A nanobody against the IclR helix-turn-helix domain-containing protein of Bradyrhizobium, reviewed trial by trial

The binder covers a compact patch of its target, the IclR helix-turn-helix domain-containing protein from Bradyrhizobium, built mostly from helices with one strand residue at its edge. The sequence below may be only one domain of that protein. The binder is a nanobody, a single antibody domain that reaches its target through three loops, CDR1, CDR2 and CDR3. Residues are numbered sequentially along each chain.

Target: MPQQPPKLYYIARLWIELSQQLERTMIPSTRARPSARSGLVQVGTAVFIGTVEDRPMTATNVADYIGIPRSTVIRHLRTLRRDGRVQEIGGALYRTSSRQLERMLRQDHRTAVKLVRSTSERLSRS
Starting binder: QVQLQESGGGLVQAGGSLRLSCAASGRTFMIQKMAWFRQTPGKEREFVAAINLFIGTTLYADSVKGRLTISRGNAKNTVSLQMNVLKPDDTAVYYCAARLLGDDAKYDYWGQGTQVTVSS

Here is the predicted structure of the unmutated complex.
Amino acid sequence: MPQQPPKLYYIARLWIELSQQLERTMIPSTRARPSARSGLVQVGTAVFIGTVEDRPMTATNVADYIGIPRSTVIRHLRTLRRDGRVQEIGGALYRTSSRQLERMLRQDHRTAVKLVRSTSERLSRS
Amino acid sequence: QVQLQESGGGLVQAGGSLRLSCAASGRTFMIQKMAWFRQTPGKEREFVAAINLFIGTTLYADSVKGRLTISRGNAKNTVSLQMNVLKPDDTAVYYCAARLLGDDAKYDYWGQGTQVTVSS
Repeated sequence: MPQQPPKLYYIARLWIELSQQLERTMIPSTRARPSARSGLVQVGTAVFIGTVEDRPMTATNVADYIGIPRSTVIRHLRTLRRDGRVQEIGGALYRTSSRQLERMLRQDHRTAVKLVRSTSERLSRS
Repeated sequence: QVQLQESGGGLVQAGGSLRLSCAASGRTFMIQKMAWFRQTPGKEREFVAAINLFIGTTLYADSVKGRLTISRGNAKNTVSLQMNVLKPDDTAVYYCAARLLGDDAKYDYWGQGTQVTVSS
């Protein structure tokens, strides 16, 4: 009987494929180098979470949350601000811009939802 | 770009109950928070309760904790305020308010209000 793939295999596939979906959502049409895109997605996603939760974040809050250096977070925040993805508000706090929020929330994110749902089903059988 | 309409106000005896409703229309997918405020003549509007529509967290003024409950309504884009054990001090015009994602902390959208009168 063929051996079932380990659970880590399904989780690893989800992480890669979901990260690609998040890149399209968080930093559409970025000019950033490929090596910088993962960090931009992480910072953009952290800021979005804080915005939805009504807890806007400082660069330090983001750095602590996602586990990358504060100086790197600041560089990514500059890029995201320049690209209209985040905005700074008083007290050096950051939130996802209204324009970016509207664009992201008009989408149904069907591909990402399907990835998560199918992964959950496969983990239940393994 | 958001319109709010309250309903459910009226006259009730002390100790009684009412359920207020607020229906939102327009750019409702952008609404982060909906809240109830109340106002008596000659006073500033007083915060009553709020709900974050994305994550479901709620916040209440101390004066109403345990007696008033904000929740999502049965209809789409509706919130409710269940008001129990009403006191004459709860008499006020109740306003529904909304704040969009990405806006400043203040509520920018308001309904016309609904009167609640609690008699002794």

The target's T51, V52 and E53 lie in a helix, and D54 sits in the loop beside them. Its S98, L101, E102, L105 and R106 are also helical, while R95 belongs to a strand. The patch is therefore mixed: greasy at V52, L101 and L105, acidic at E53, D54 and E102, and basic at R95 and R106. In the starting binder, CDR1 supplies R27, F29, M30, Q32 and K33, CDR2 supplies N52, F54 and I55, and CDR3 supplies R99 through D104.

Each effect reported here rests on how a structure prediction model rates the interface; structures and outcomes alike are computed, not measured. Whether any of these designs really binds is unknown.

Trial 1 takes the starting binder as the parent. With K33W+G102D, the binder may well bind the target more tightly than the parent. Before the change, binder K33 in CDR1 forms a salt bridge with target D54, and the backbone of G102 in CDR3 hydrogen-bonds to target R95 and S98. Now W33 hydrogen-bonds to D54 and lies against it, while D102 only grazes R95 and S98. Binder D104 also loses its salt bridge with R95. The broad aromatic ring of W33 may suit the surface around D54, but the two mutations are not separated, so neither can take the credit. Both are carried into the new parent.

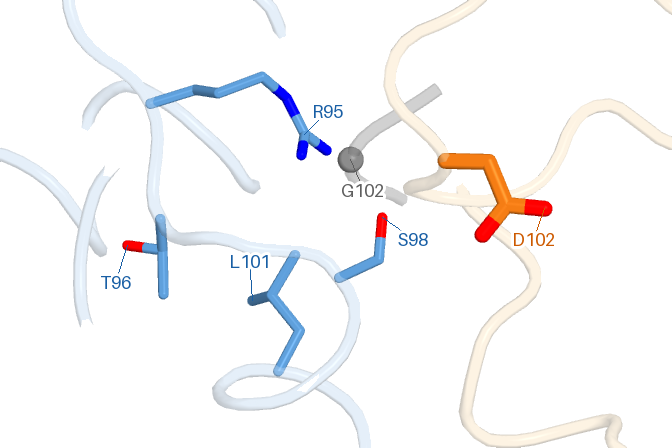
Close-up of G102D, with the old side chain in gray, the new one in orange and the target's R95, T96, S98 and L101 in blue. Each close-up shows one of several predicted models, with close polar atoms joined by dashes; some don't hold up in repeat predictions, and the text doesn't count them.

Trial 2 tests R27A in CDR1. One would expect the R27A variant, compared with the parent, to bind the target far more weakly. In the parent, binder R27 forms a salt bridge with target E102. With A27 the model finds no placement it trusts, so no contact can be read for this residue. Alanine has neither the charge nor the length of arginine, and an unanswered E102 is the likely cost. The parent stays as it is.

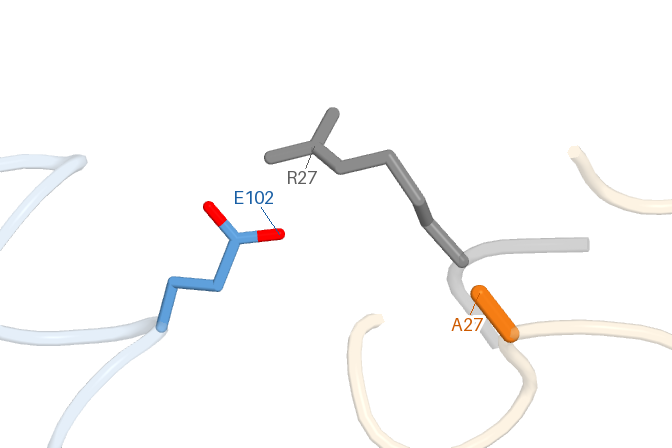
Close-up of R27A beside the target's E102.

Trial 3 tests F54Y in CDR2. Binding is evaluated for F54Y, which is predicted neither to help nor to hurt it noticeably. Binder F54 rests on target V52 and L105; Y54 keeps V52 but lets go of L105. Elsewhere, binder Q32 loses its hydrogen bond to the backbone of V52. Those losses would suggest a weaker binder, so the contacts do not explain the even result. Perhaps the aromatic ring, which both residues share, is what matters most here. With no gain to keep, F54 remains in the parent.

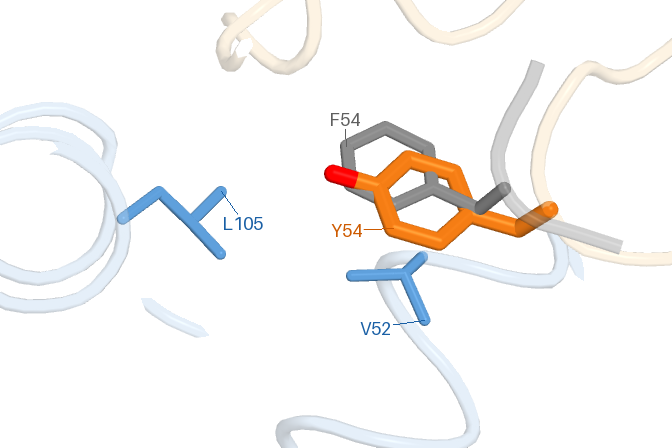
Close-up of F54Y beside the target's V52 and L105.

Trial 4 tests Q32N in CDR1. With Q32N, the binder may well bind the target far less tightly than the parent does. The side chain of binder Q32 hydrogen-bonds to the backbone of target T51 and V52 and also touches D54. N32 makes none of those hydrogen bonds and has only a marginal contact with D54. Asparagine carries the same amide group on a shorter side chain, so the probable problem is reach rather than polarity. The parent keeps Q32.

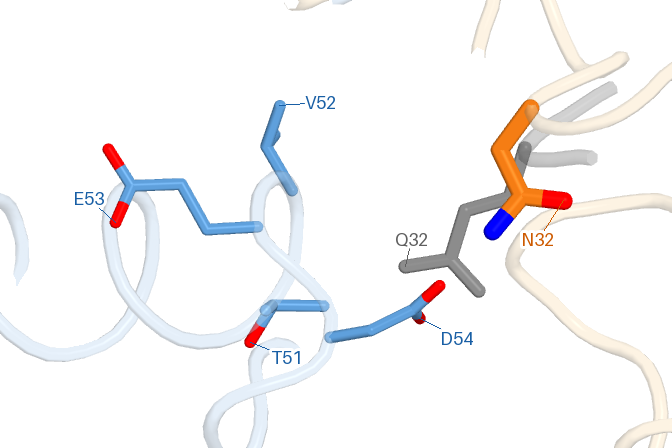
Close-up of Q32N beside the target's T51, V52, E53 and D54.

Trial 5 tests M30L, also in CDR1. One would expect the M30L variant, compared with the parent, to bind the target more weakly, though not drastically so. Binder M30 lies against target L101 and E102, whereas L30 touches only E102. Both side chains are hydrophobic, but methionine is longer and more flexible, which may be what lets it reach L101. M30 stays in the parent.

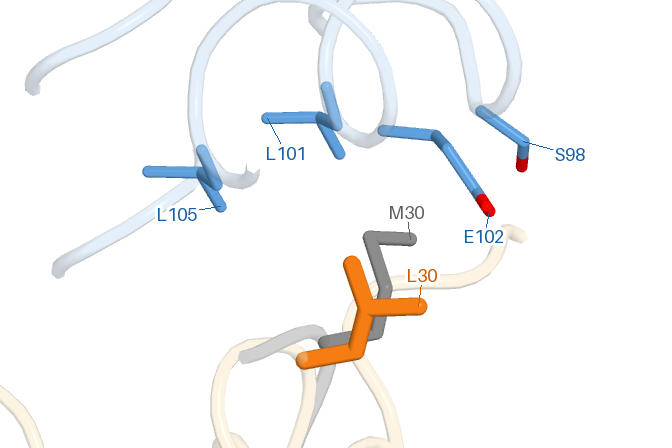
Close-up of M30L beside the target's S98, L101, E102 and L105.

Trial 6 tests L101N in CDR3. Binding is evaluated for L101N, which is predicted to hurt it severely. Binder L101 nestles against target T51 and L101, and its backbone hydrogen-bonds to R95. For N101 the model offers no dependable position, and those contacts cannot be traced. A polar amide is a poor substitute for a greasy side chain facing the target's own leucine, which is a plausible reason for the loss. The mutation is dropped.

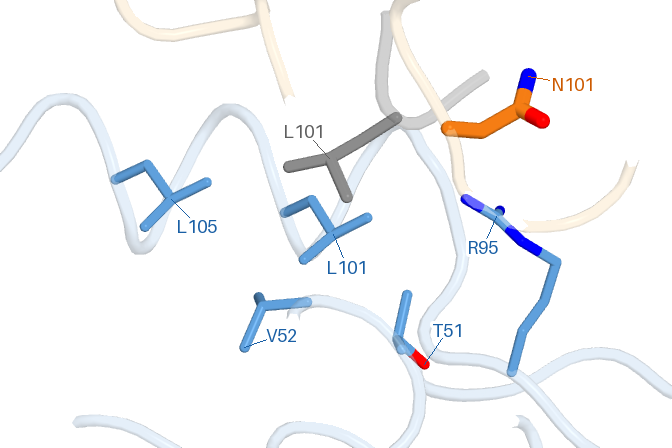
Close-up of L101N, laid onto the earlier design's pose, beside the target's T51, V52, R95, L101 and L105.

Trial 7 tests I55L in CDR2. With I55L, the binder may well bind the target far more weakly than the parent. Binder I55 has one listed contact, against target E53, and L55 has no reliably placed contact at all. Leucine matches isoleucine in size and greasiness but branches at a different point, so shape may be the issue. Even so, losing a single contact hardly accounts for so large a drop. The parent is unchanged.

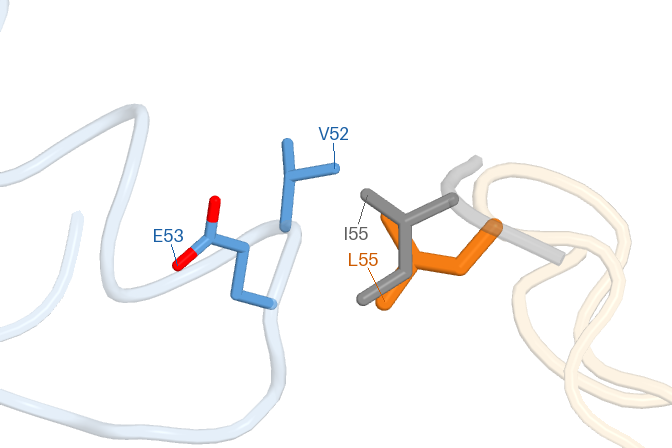
Close-up of I55L beside the target's V52 and E53.

Trial 8 returns to CDR3 with L101I. One would expect the L101I variant, compared with the parent, to bind the target more tightly. Binder L101 touches target T51 and L101; I101 touches both and adds V52 and L105. The backbone hydrogen bond from this position to R95 disappears, but the backbone of binder D103 now makes one to R95, and binder D102 gains a hydrogen bond and packing with S98. The different branching of isoleucine probably fits this greasy pocket better. L101I joins the parent, alongside K33W and G102D.

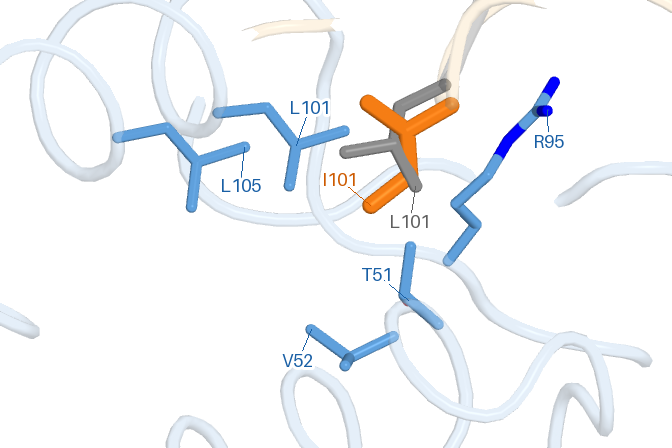
Close-up of L101I beside the target's T51, V52, R95, L101 and L105.

Trial 9 tests F29L in CDR1. Binding is evaluated for F29L, which is predicted to hurt it badly. Binder F29 lies against target E102, L105 and R106, and L29 keeps only L105 and R106. The disturbance spreads: binder M30 comes away from target L101, binder I101 from L105, and the backbone of D103 from R95. Leucine is smaller than phenylalanine and has no ring, so it likely fills this spot less well. F29 is retained.

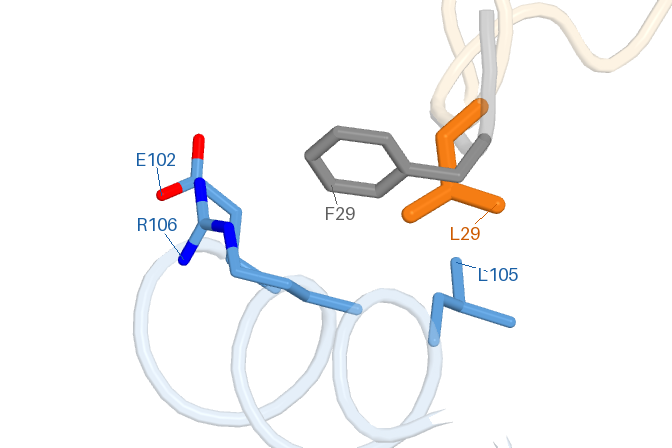
Close-up of F29L beside the target's E102, L105 and R106.

Trial 10 changes two neighbors in CDR2. With F54M+I55R, the binder may well bind the target far less tightly than the parent. Binder F54 covers target V52 and L105, and I55 sits against E53. Neither M54 nor R55 is placed with any confidence. A positive charge at position 55 might be expected to suit the acidic E53, yet it does not rescue the pair. The trial cannot say which mutation does the damage, and neither is kept.

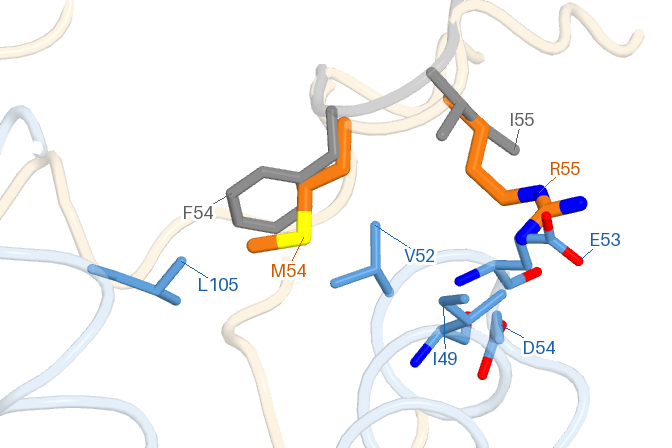
Close-up of F54M+I55R, laid onto the earlier design's pose, beside the target's I49, V52, E53, D54 and L105.

Trial 11 tests N52L in CDR2. One would expect the N52L variant, compared with the parent, to bind the target much more weakly. The side chain of binder N52 hydrogen-bonds to the backbone of target V52. L52 has no trustworthy position in the model. Since a leucine side chain cannot form hydrogen bonds, the loss of that link is a likely cause. N52 stays.

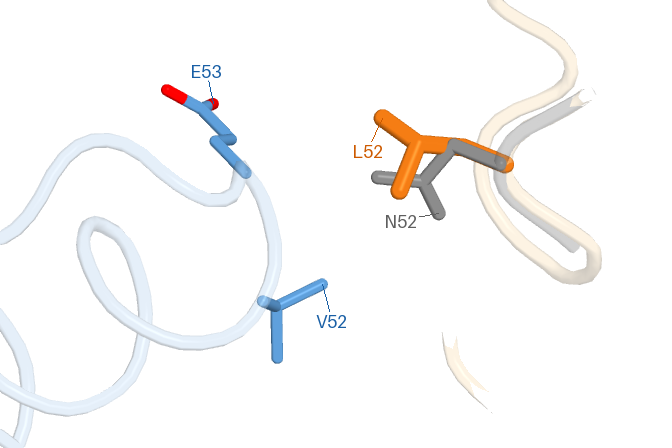
Close-up of N52L, laid onto the earlier design's pose, beside the target's V52 and E53.

Trial 12 tests N52R at the same position. Binding is evaluated for N52R, which is predicted to hurt it severely. The hydrogen bond from the side chain of N52 to the backbone of target V52 is again at stake, and R52 is not placed reliably either. Arginine can form hydrogen bonds, so that ability alone does not seem to be enough; its much greater bulk is probably hard to fit here. The parent still carries N52.

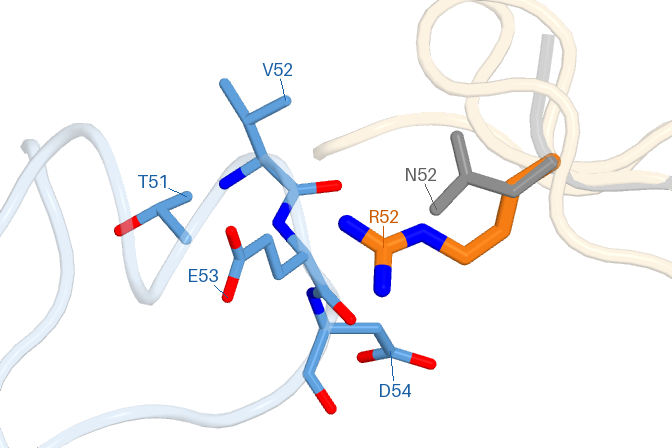
Close-up of N52R, laid onto the earlier design's pose, beside the target's T51, V52, E53 and D54.

Trial 13 changes two CDR1 residues together. With R27H+Q32R, the binder may well bind the target far more weakly than the parent. Binder R27 gives a salt bridge to target E102, while the side chain of Q32 hydrogen-bonds to the backbone of T51 and V52 and touches D54. In the variant, the model is unsure where either H27 or R32 goes. Arginine is larger than glutamine and may not fit where Q32 does, but this trial alone cannot divide the blame. Both mutations are left out.

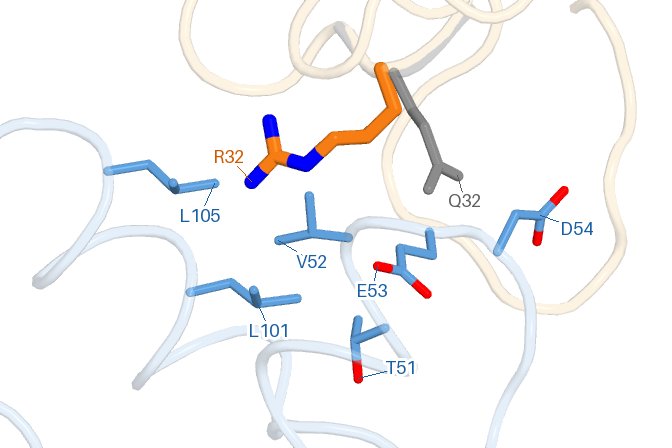
Close-up of Q32R, laid onto the earlier design's pose, beside the target's T51, V52, E53, D54, L101 and L105.

Trial 14 tests R27N in CDR1. One would expect the R27N variant, compared with the parent, to bind the target far less tightly. The salt bridge between binder R27 and target E102 has no visible replacement, because N27 is not confidently positioned. Asparagine is polar but uncharged and much shorter, so it is poorly equipped to answer an acidic partner. R27 remains.

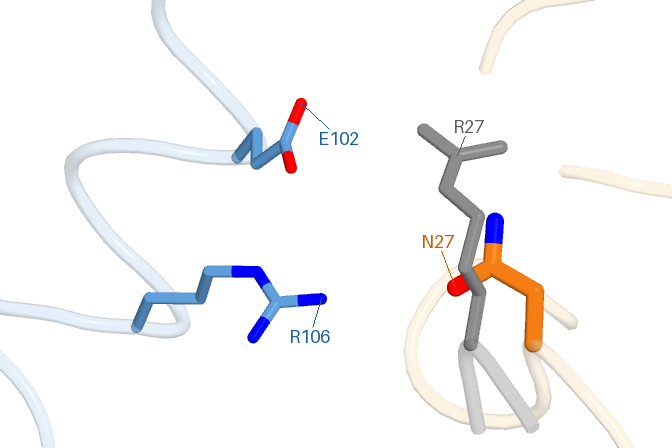
Close-up of R27N beside the target's E102 and R106.

Trial 15 pairs a CDR1 mutation with one in CDR2. Binding is evaluated for F29I+I55L, which is predicted to hurt it badly. Binder F29 covers target E102, L105 and R106, and I55 touches E53; neither I29 nor L55 has a dependable pose. I55L alone already carries a large predicted penalty in trial 7, so it could account for this result by itself. What F29I contributes stays open. The parent keeps both original residues.

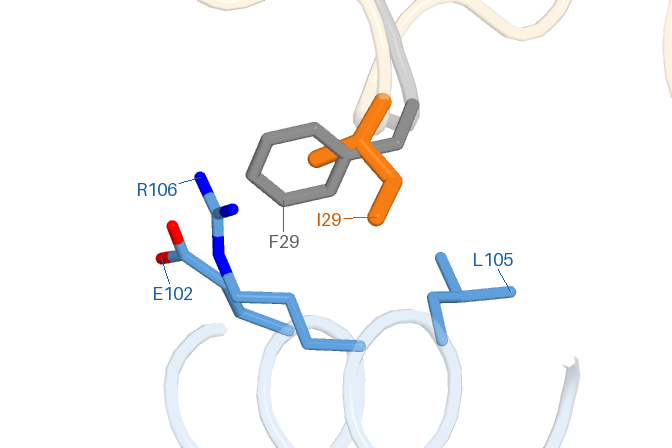
Close-up of F29I beside the target's E102, L105 and R106.

Trial 16 tests R27H on its own. With R27H, the binder may well bind the target less tightly than the parent, by a plain rather than a large margin. Binder R27 has a salt bridge with target E102, and H27 still manages a hydrogen bond to it. Histidine is shorter and at most partly charged, so it probably answers E102 less fully. The loss is smaller than for R27H+Q32R, which suggests that Q32R adds harm in that pair. R27 is kept.

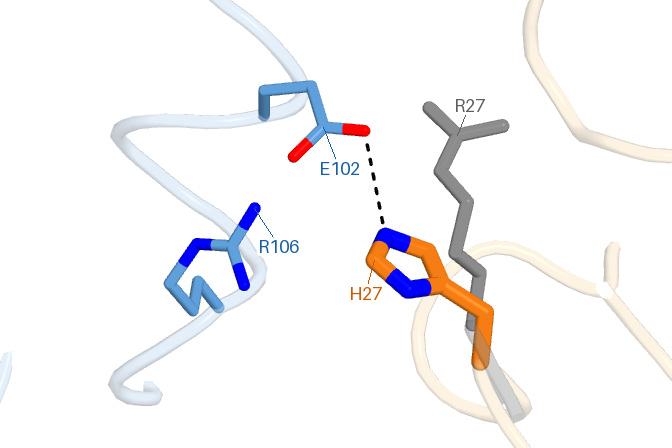
Close-up of R27H beside the target's E102 and R106.

Trial 17 revisits CDR1 and CDR3 together. One would expect the W33K+I101T variant, compared with the parent, to bind the target far more weakly. Binder W33 hydrogen-bonds to target D54, and I101 lies against T51, V52, L101 and L105. Neither K33 nor T101 is placed with confidence. Threonine is smaller and more polar than isoleucine, a likely handicap in greasy surroundings, but the share of each mutation is unknown. The parent retains W33 and I101.

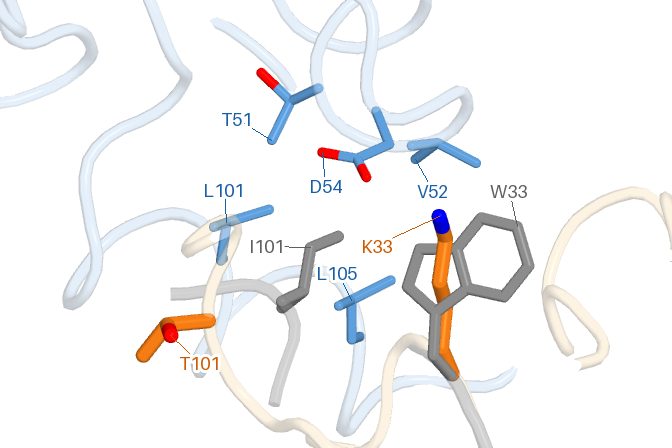
Close-up of W33K+I101T, laid onto the earlier design's pose, beside the target's T51, V52, D54, L101 and L105.

Trial 18 tests D103K in CDR3. Binding is evaluated for D103K, which is predicted to help it. The backbone of binder D103 hydrogen-bonds to target R95, and K103 is left with only a slight contact there. Elsewhere, binder W33 now packs against D54 as well as hydrogen-bonding to it. Placing a lysine near an arginine is not an obvious improvement, and the listed contacts do not settle why it helps. D103K is carried forward.

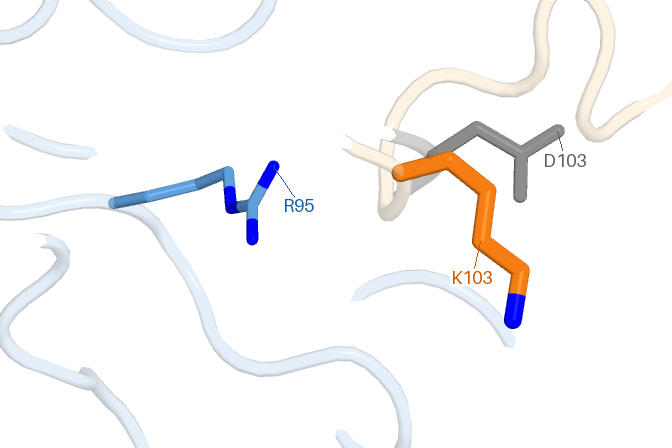
Close-up of D103K beside the target's R95.

The best design overall is the one that trial 18 produces. It combines K33W, G102D, L101I and D103K, and it is predicted to bind far more tightly than the starting binder, with a confidently modelled interface.

Final binder: QVQLQESGGGLVQAGGSLRLSCAASGRTFMIQWMAWFRQTPGKEREFVAAINLFIGTTLYADSVKGRLTISRGNAKNTVSLQMNVLKPDDTAVYYCAARLIDKDAKYDYWGQGTQVTVSS

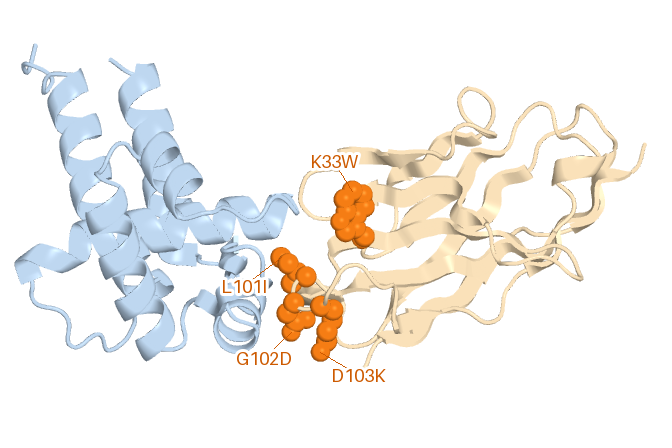
The whole final complex, with the target in pale blue, the binder in pale orange and the side chains that differ from the start shown as orange spheres.

What this target wants, as far as the predictions go, is a binder that answers its acidic spots and fills its greasy ones. At position 27 they favor arginine facing target E102: histidine is weaker, and alanine and asparagine are much weaker. At 29 they favor phenylalanine over leucine, with isoleucine untested on its own. At 30, methionine is preferred to leucine. At 32, glutamine holds the backbone of T51 and V52; the shorter asparagine does badly, and arginine fails in company with R27H.

Tryptophan at 33 appears in a better design beside D54, but it arrives with G102D, and its reversal to lysine is tried only with I101T, so its own worth is not isolated. In CDR2, asparagine at 52 looks hard to replace, since both a greasy and a long charged side chain fare very poorly. An aromatic residue at 54 is a safe choice, with phenylalanine and tyrosine about equal. Isoleucine at 55 should be left alone: leucine is costly, and arginine fails in a pair with F54M.

In CDR3, position 101 calls for a greasy side chain against T51, V52, L101 and L105, with isoleucine ahead of leucine and asparagine far behind. Lysine at 103 is favored over aspartate, for reasons the contacts leave unclear. Binder R99 keeps its salt bridge with D54 throughout the comparison of start and final design, but it is never varied, so its importance is only presumed. The things to avoid are losing the charge opposite E102, shortening the side chain that reaches the T51 and V52 backbone, and putting polar groups into the greasy pocket around position 101.